# Mutating a nanobody against an ArsR family regulator

The target is an ArsR family transcriptional regulator from Hyphomicrobiales.

Target sequence: MQQTKFFQCLSDETRLRALLLFEDERELCVCELSHALDQQQPKISRHMAAMREAGIVSSERKAQWVFYSLNKTMPVWQKEILVAAIRGNKDDPQTIKDKKRLANMTGRPERNAVA

Starting nanobody, numbered sequentially along the chain: DVQLVESGGGLVQAGGSLRVSCAASGRTLSIYASGWFRQAPGKEREFVAAIARSRGSTYYADSVKGRFTISRDSAKNTVYLQMNSLKPEDTAVYYCAALVEGAIVFPRFPDEYDYWGQGTQVTVSS

Computed backbone of the complex, before any changes:
């Protein structure tokens, strides 16, 4: 069932924390997610692949980097669930810590401009 | 096609108030998600406020929270931005944006919106 795959993805702590970072970041690479979430890159890469397979995120290669972003073609009911989840978790101490780590990160990959 | 036309911009003294409007036309519209962005000379376009399609949830940039109010008159297909306690740093061209179909997850990002107005100038003198 495709709808259960969506909820299964959201039930993982690491994947949920990753999604919450996109509130302030249009796109993120594995190195940025790994830094913000304080997790190893191979683990983050597997989580992002699972979310891509579920249709929650999409990826784009820019030079040597793969950037993830929220999938814009996600069904409306799924987007509305994400909005509620983000609102419910914006003040969570873990989310605040993750966002602070990302904000303080140095050496982040350069982005191409988006028109 | 949908067209957005902003109006209500102008010159106002610091501490004053101004209301800008965004009228939508072009096809039969129901409720749509809308946002306001602004761009000062030499700066990047920044998010100001948004109102969601369903339930009318509102979102504000930290710099305007408590001073600006976004609202919607669905009968007129018009979205308003009431700007109170205006400061010189609020001086910018204000653009309205809309998403007619779908949902906006992250309203601060311009690429969440499909339609844009031409902008209205707001100038706040000290």
């Amino acid at each position: 069932m495709q709808q259960t795959k969506f909820f299964q993805c959201l039930s993982d702590e690491t994947r949920l924390r990753a999604l919450l970072l996109f509130e302030d970041e249009r796109e993120l690479c594995v190195c940025e997610l790994s830094h913000a979430l304080d997790q190893q890159q191979p683990k983050i890469s597997r989580h992002m692949a699972a979310m891509r397979e579920a249709g929650i995120v999409s990826s784009e290669r820019k030079a040597q980097w793969v950037f993830y972003s929220l999938n814009k073609t996600m069904p409306v009911w799924q987007k509305e669930i994400l909005v509620a989840a983000i609102r419910g978790n914006k003040d969570d101490p873990q989310t605040i810590k993750d966002k602070k780590r990302l904000a303080n990160m140095t050496g982040r990959p350069e982005r191409n401009a988006v028109a | 096609d949908v067209q957005l036309v902003e109006s209500g911009g102008g010159l106002v003294q610091a501490g004053g108030s101004l209301r800008v409007s965004c009228a939508a036309s072009g096809r039969t519209l129901s409720i749509y998600a809308s946002g306001w962005f602004r761009q000062a000379p030499g700066k990047e376009r920044e998010f100001v406020a948004a109102i969601a399609r369903s339930r009318g949830s509102t979102y504000y940039a930290d710099s305007v929270k408590g001073r600006f109010t976004i609202s919607r008159d669905s009968a007129k297909n018009t979205v308003y931005l009431q700007m109170n306690s205006l400061k010189p740093e609020d001086t910018a061209v204000y653009y309205c944006a809309a998403l007619v179909e779908g949902a906006i997850v992250f309203p601060r990002f311009p690429d969440e919106y499909d339609y844009w107005g031409q902008g209205t100038q707001v100038t706040v003198s000290s």

All structures and effects on binding described here are computed predictions rather than measurements.

## P107V and F109Y

The starting nanobody, the first parent, has no reliable pose on the target, so its contacts are unknown. In its CDR3 loop, P107V removes a rigid proline and F109Y adds a hydroxyl to an aromatic ring. The variant is predicted to bind more weakly and is discarded. Its pose is also uncertain, leaving the result unexplained.

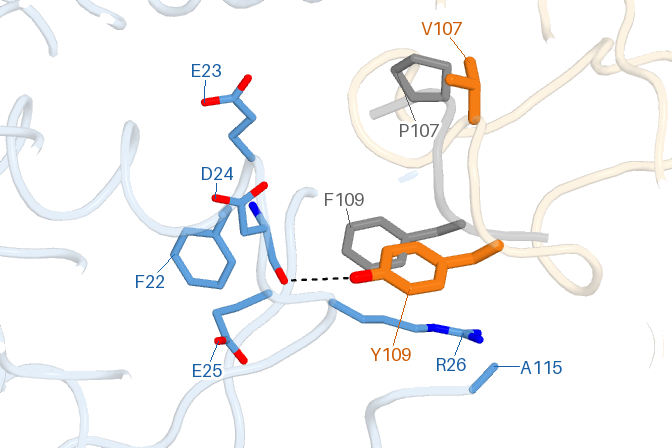
P107V and F109Y with target residues F22 to R26, showing old side chains in gray, new ones in orange and the target's in blue. Throughout, dashed lines are the polar contacts of just the one model drawn; the text follows the consensus of the predictions, so the two can differ.

## V105N and E112L

V105N makes a hydrophobic CDR3 position polar, while E112L makes an acidic one hydrophobic. Predicted affinity falls, and the parent stays. Neither design has contacts dependable enough to suggest why.

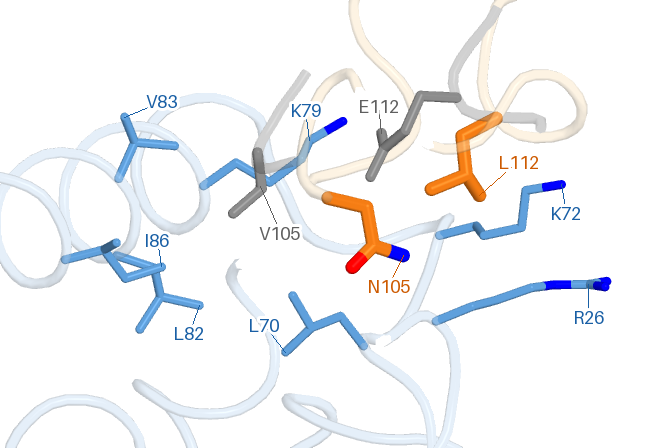
V105N and E112L with target residues including R26, L70, K79 and V83.

## R108Y and F109Y

R108Y and F109Y put adjacent tyrosines in CDR3, removing a positive charge. The pair is expected to hurt binding and is dropped. No trustworthy pose emerges.

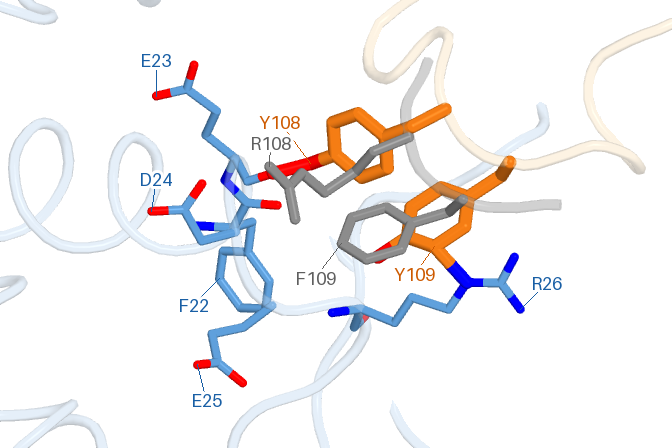
R108Y and F109Y with target residues F22 to R26.

## T58D and E112T

T58D adds a negative charge to CDR2, and E112T takes one from CDR3. Together they are predicted to diminish binding, so neither is kept. The nanobody's placement remains unresolved.

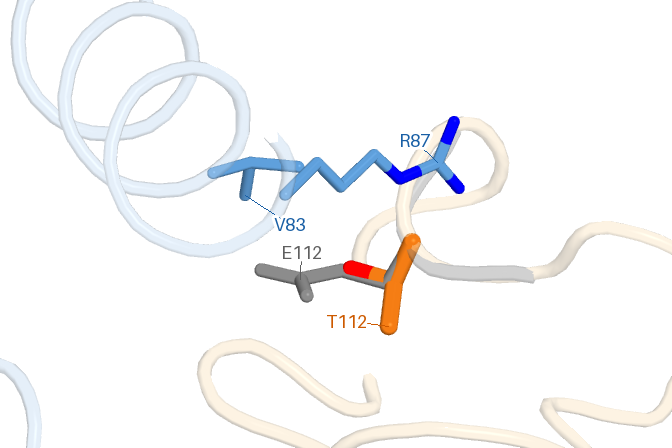
E112T with target V83 and R87, the parent laid onto the variant's pose.

## V105I, F106G and E112D

Within CDR3, V105I enlarges a branched side chain, F106G trades an aromatic ring for backbone flexibility, and E112D shortens an acid. Predicted affinity falls, and the parent is retained. There is no reliable interface from which to infer a cause.

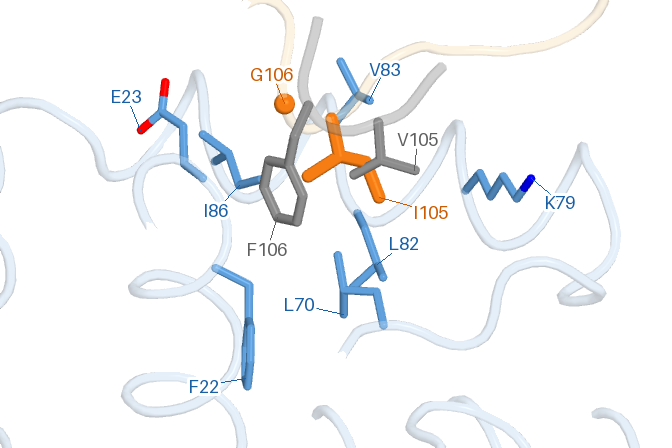
V105I and F106G with target residues including F22, L70, V83 and I86.

## G56D and A103P

G56D places an acid in CDR2, and A103P places a proline in CDR3. This variant is predicted to bind more tightly and becomes the parent.

The nanobody now has a credible pose, with P103 resting against target helix residues V76, K79 and E80. Binder D56 makes no consistent contact. Proline may stiffen the loop while offering a small nonpolar surface to the helix, although the effects of the two mutations cannot be separated.

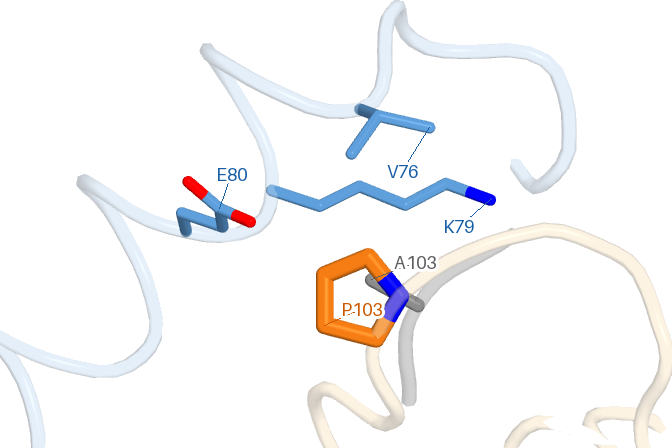
A103P with target V76, K79 and E80.

## D111Y and Y113E

D111Y replaces a CDR3 aspartate that forms a salt bridge with target R26 and a backbone hydrogen bond to target K72. Y113E replaces a tyrosine that only grazes K72. Predicted affinity falls sharply, and the variant is rejected.

The pose becomes uncertain again. Loss of the salt bridge is a plausible cause, and an acid two positions along apparently does not compensate.

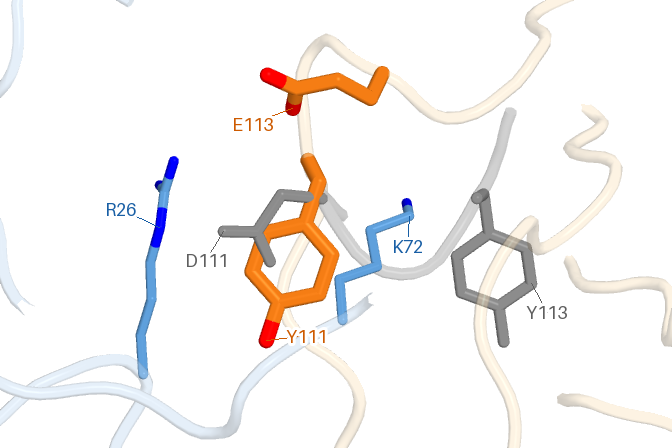
D111Y and Y113E with target R26 and K72, the variant laid onto the parent's pose.

## G102W and V105W

G102W and V105W bring two tryptophans into CDR3. In the parent, G102 brushes target V76, and V105 lies against target K79 and V83. The variant is predicted to bind more weakly and is set aside.

It cannot be placed reliably. The large rings may crowd a loop that sits close to the target helix.

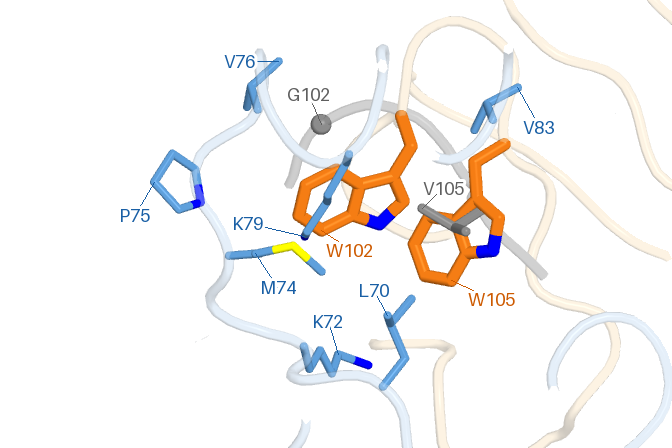
G102W and V105W with target residues including V76, K79 and V83, the variant laid onto the parent's pose.

## A52E, E101D and F109Y

A52E adds an acid at a CDR2 position with no persistent contact. In CDR3, E101D shortens a side chain that skims target K79, and F109Y modifies a ring lying against target F22, D24, E25 and R26. The combination is predicted to boost binding greatly, and all three mutations are carried forward.

The pose shifts. Binder E52 forms a salt bridge with target R87, which also gains backbone hydrogen bonds from binder I104 and V105. Binder D101 grazes target V76, Y109 keeps its packing only with target R26, and P103 exchanges target V76 for V83. Binder V105 and F106 lose their packing with target V83 and I86, respectively.

Arginine can donate several hydrogen bonds, so the network around R87 may well explain the gain, though no mutation is tested alone.

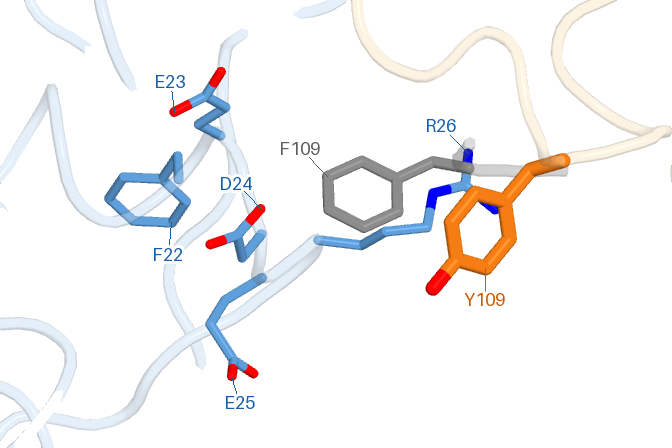
F109Y with target residues F22 to R26.

## G102R and Y109F

G102R puts a long, positive side chain where glycine lightly touches target V76. Y109F removes the hydroxyl from the ring resting on target R26. These mutations are expected to hurt binding badly, and the parent stands.

No dependable pose remains. The loop may need glycine's small size or flexibility, the hydroxyl may matter, or both.

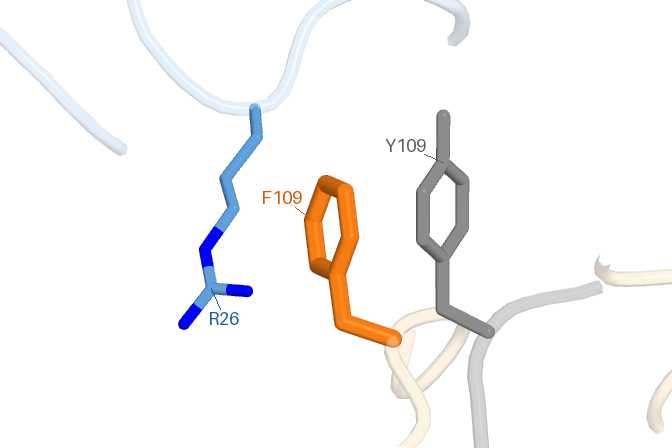
Y109F with target R26.

## P107K and Y109W

P107K replaces a proline in slight contact with target R87, while Y109W enlarges the ring against target R26. The variant is predicted to bind far more weakly and is dropped.

Its contacts cannot be assigned. Lysine could loosen the loop or repel R87, and tryptophan might fit poorly beside R26.

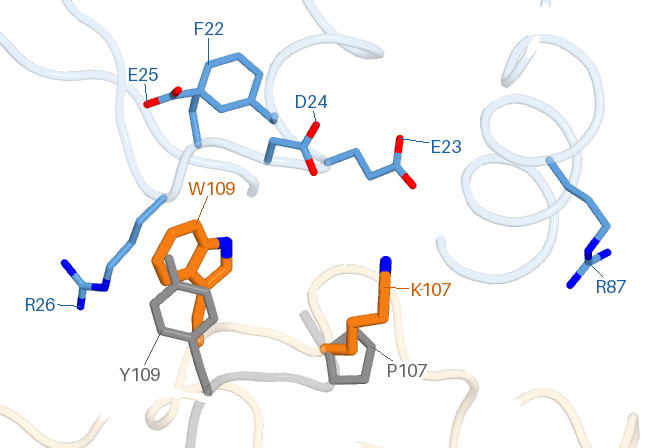
P107K and Y109W with target residues F22 to R26 and R87.

## F106H

F106H substitutes a smaller, polar ring for a CDR3 phenylalanine nestled against target F22, E25 and R26. Predicted affinity rises, making this variant the parent.

H106 still lies against R26 and now forms a hydrogen bond to the backbone of F22, which the phenylalanine side chain cannot do. Elsewhere, Y32 in CDR1 gains a hydrogen bond to target E80, binder P103 gains a backbone hydrogen bond to target K79, and binder V105 moves its packing from K79 to target L70. The benefit belongs to this single mutation and probably reflects both the direct bond and these adjustments.

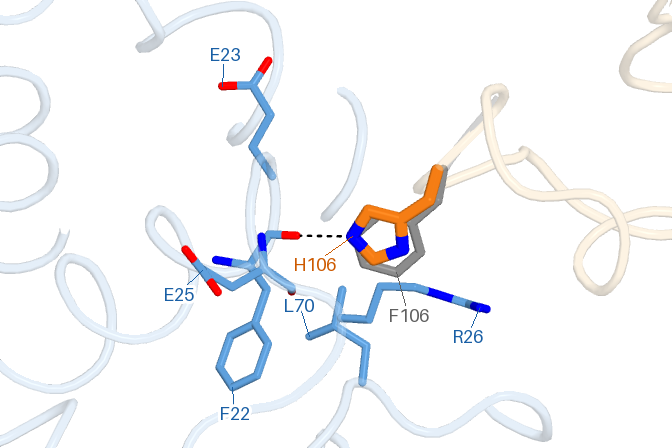
F106H with target F22, E23, E25, R26 and L70.

## S54I and R55G

In CDR2, S54I replaces a serine with no lasting contact. R55G removes an arginine that presses against target R87, bringing like charges together. The pair is expected to help binding, and both mutations are kept.

I54 packs against target V83 and A84, while G55 has no stable contact. Covering this nonpolar patch and relieving charge repulsion are both reasonable explanations, and their shares are unknown.

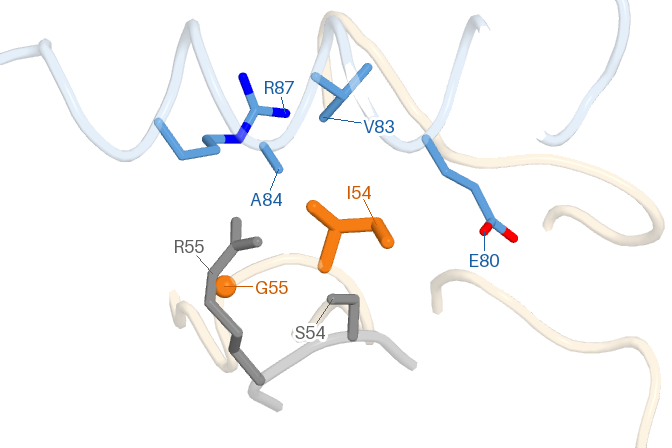
S54I and R55G with target E80, V83, A84 and R87.

## Y59F, H106W and D111N

Y59F alters a CDR2 tyrosine hydrogen-bonded to target R87. H106W enlarges the ring contacting target F22 and R26, and D111N neutralizes an acid paired with R26. Together they are predicted to diminish binding, so the parent is unchanged.

W106 preserves the histidine's contacts and also reaches target L70. However, F59 merely rests on R87, and N111 makes no consistent contact. Binder E112 loses its own salt bridge with R26, and P103 loses its backbone hydrogen bond to target K79. The polar losses seem to outweigh the added packing.

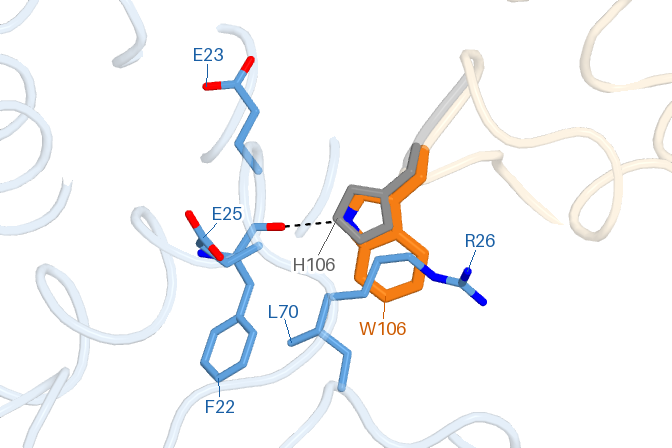
H106W with target F22, E23, E25, R26 and L70.

## Y32R, H106W and D111S

Y32R replaces the CDR1 tyrosine that packs against target E80 and hydrogen-bonds to it. H106W and D111S change the ring beside target F22 and the acid paired with target R26. Predicted affinity falls, and the variant is discarded.

R32 forms a salt bridge with E80, W106 again adds packing with target L70, and S111 offers R26 a hydrogen bond but no charge. The bonds from binder E112 to R26 and from binder P103 to target K79 disappear again. Both W106 variants also lack D111, so the bulkier ring, the missing charge or both could be responsible.

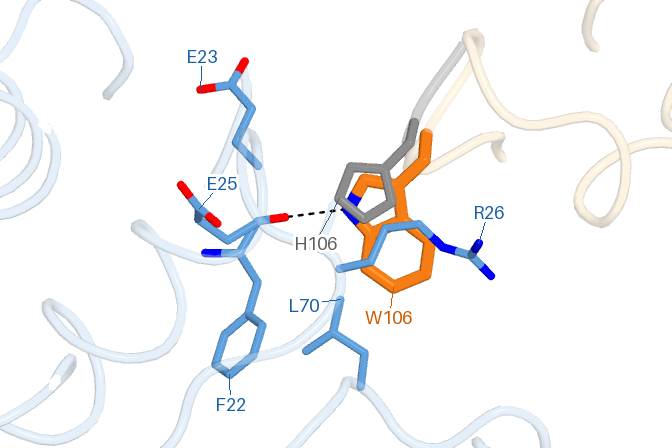
H106W with target residues including F22, R26 and L70.

## P103E

P103E replaces the CDR3 proline that sits against target K79, E80 and V83 and makes a backbone hydrogen bond to K79. The variant is predicted to bind much more weakly and is not kept.

E103 retains only the packing with V83. Binder R53 gains a salt bridge with target E80, but binder Y32 loses its hydrogen bond to that residue. Proline's compact shape and constrained backbone probably suit this helix better than a flexible acid, which E80 may also repel.

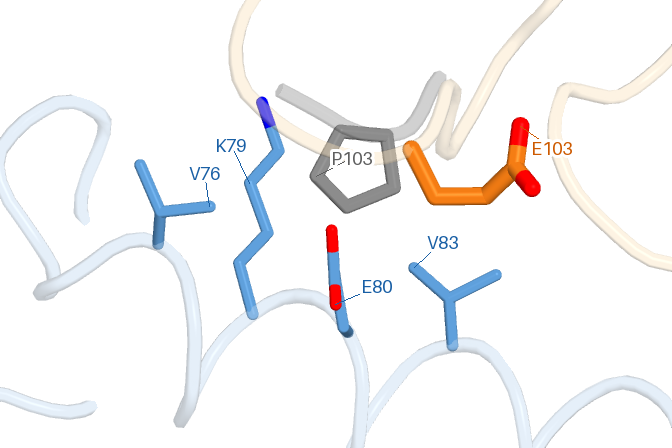
P103E with target V76, K79, E80 and V83.

## The resulting design and what the target favors

The best design carries A52E, S54I, R55G, G56D, E101D, A103P, F106H and F109Y. It has a confidently modelled interface and is predicted to bind far more tightly than the starting nanobody.

Final sequence: DVQLVESGGGLVQAGGSLRVSCAASGRTLSIYASGWFRQAPGKEREFVAAIERIGDSTYYADSVKGRFTISRDSAKNTVYLQMNSLKPEDTAVYYCAALVDGPIVHPRYPDEYDYWGQGTQVTVSS

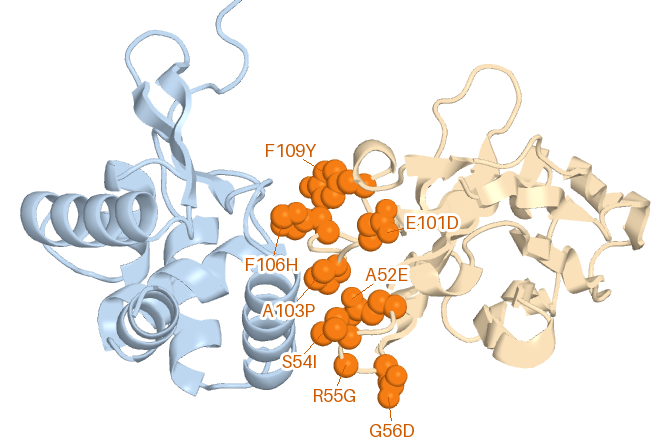
The final complex, with the target in pale blue, the binder in pale orange and side chains that differ from the start as orange spheres.

The predictions favor acids and hydrogen-bonding partners around two target arginines. R87 takes a salt bridge from binder E52, a hydrogen bond from Y59, and backbone hydrogen bonds from I104 and V105. R26 pairs with binder D111 and E112 and lies against the rings of H106 and Y109.

Along the target helix, the favored binder has proline at 103, a hydrophobic side chain at 54 over target V83 and A84, and tyrosine at 32 bonded to target E80. Binder V105 supplies nonpolar packing with target L70, and a small polar ring at 106 reaches the backbone of target F22. Single mutations support P103 and H106, whereas the other preferences rest on contacts and combined mutations.

The predictions argue against placing positive charge beside target R87, neutralizing binder D111, introducing bulky side chains at binder positions 102 and 105, or exchanging binder P103 for an acid.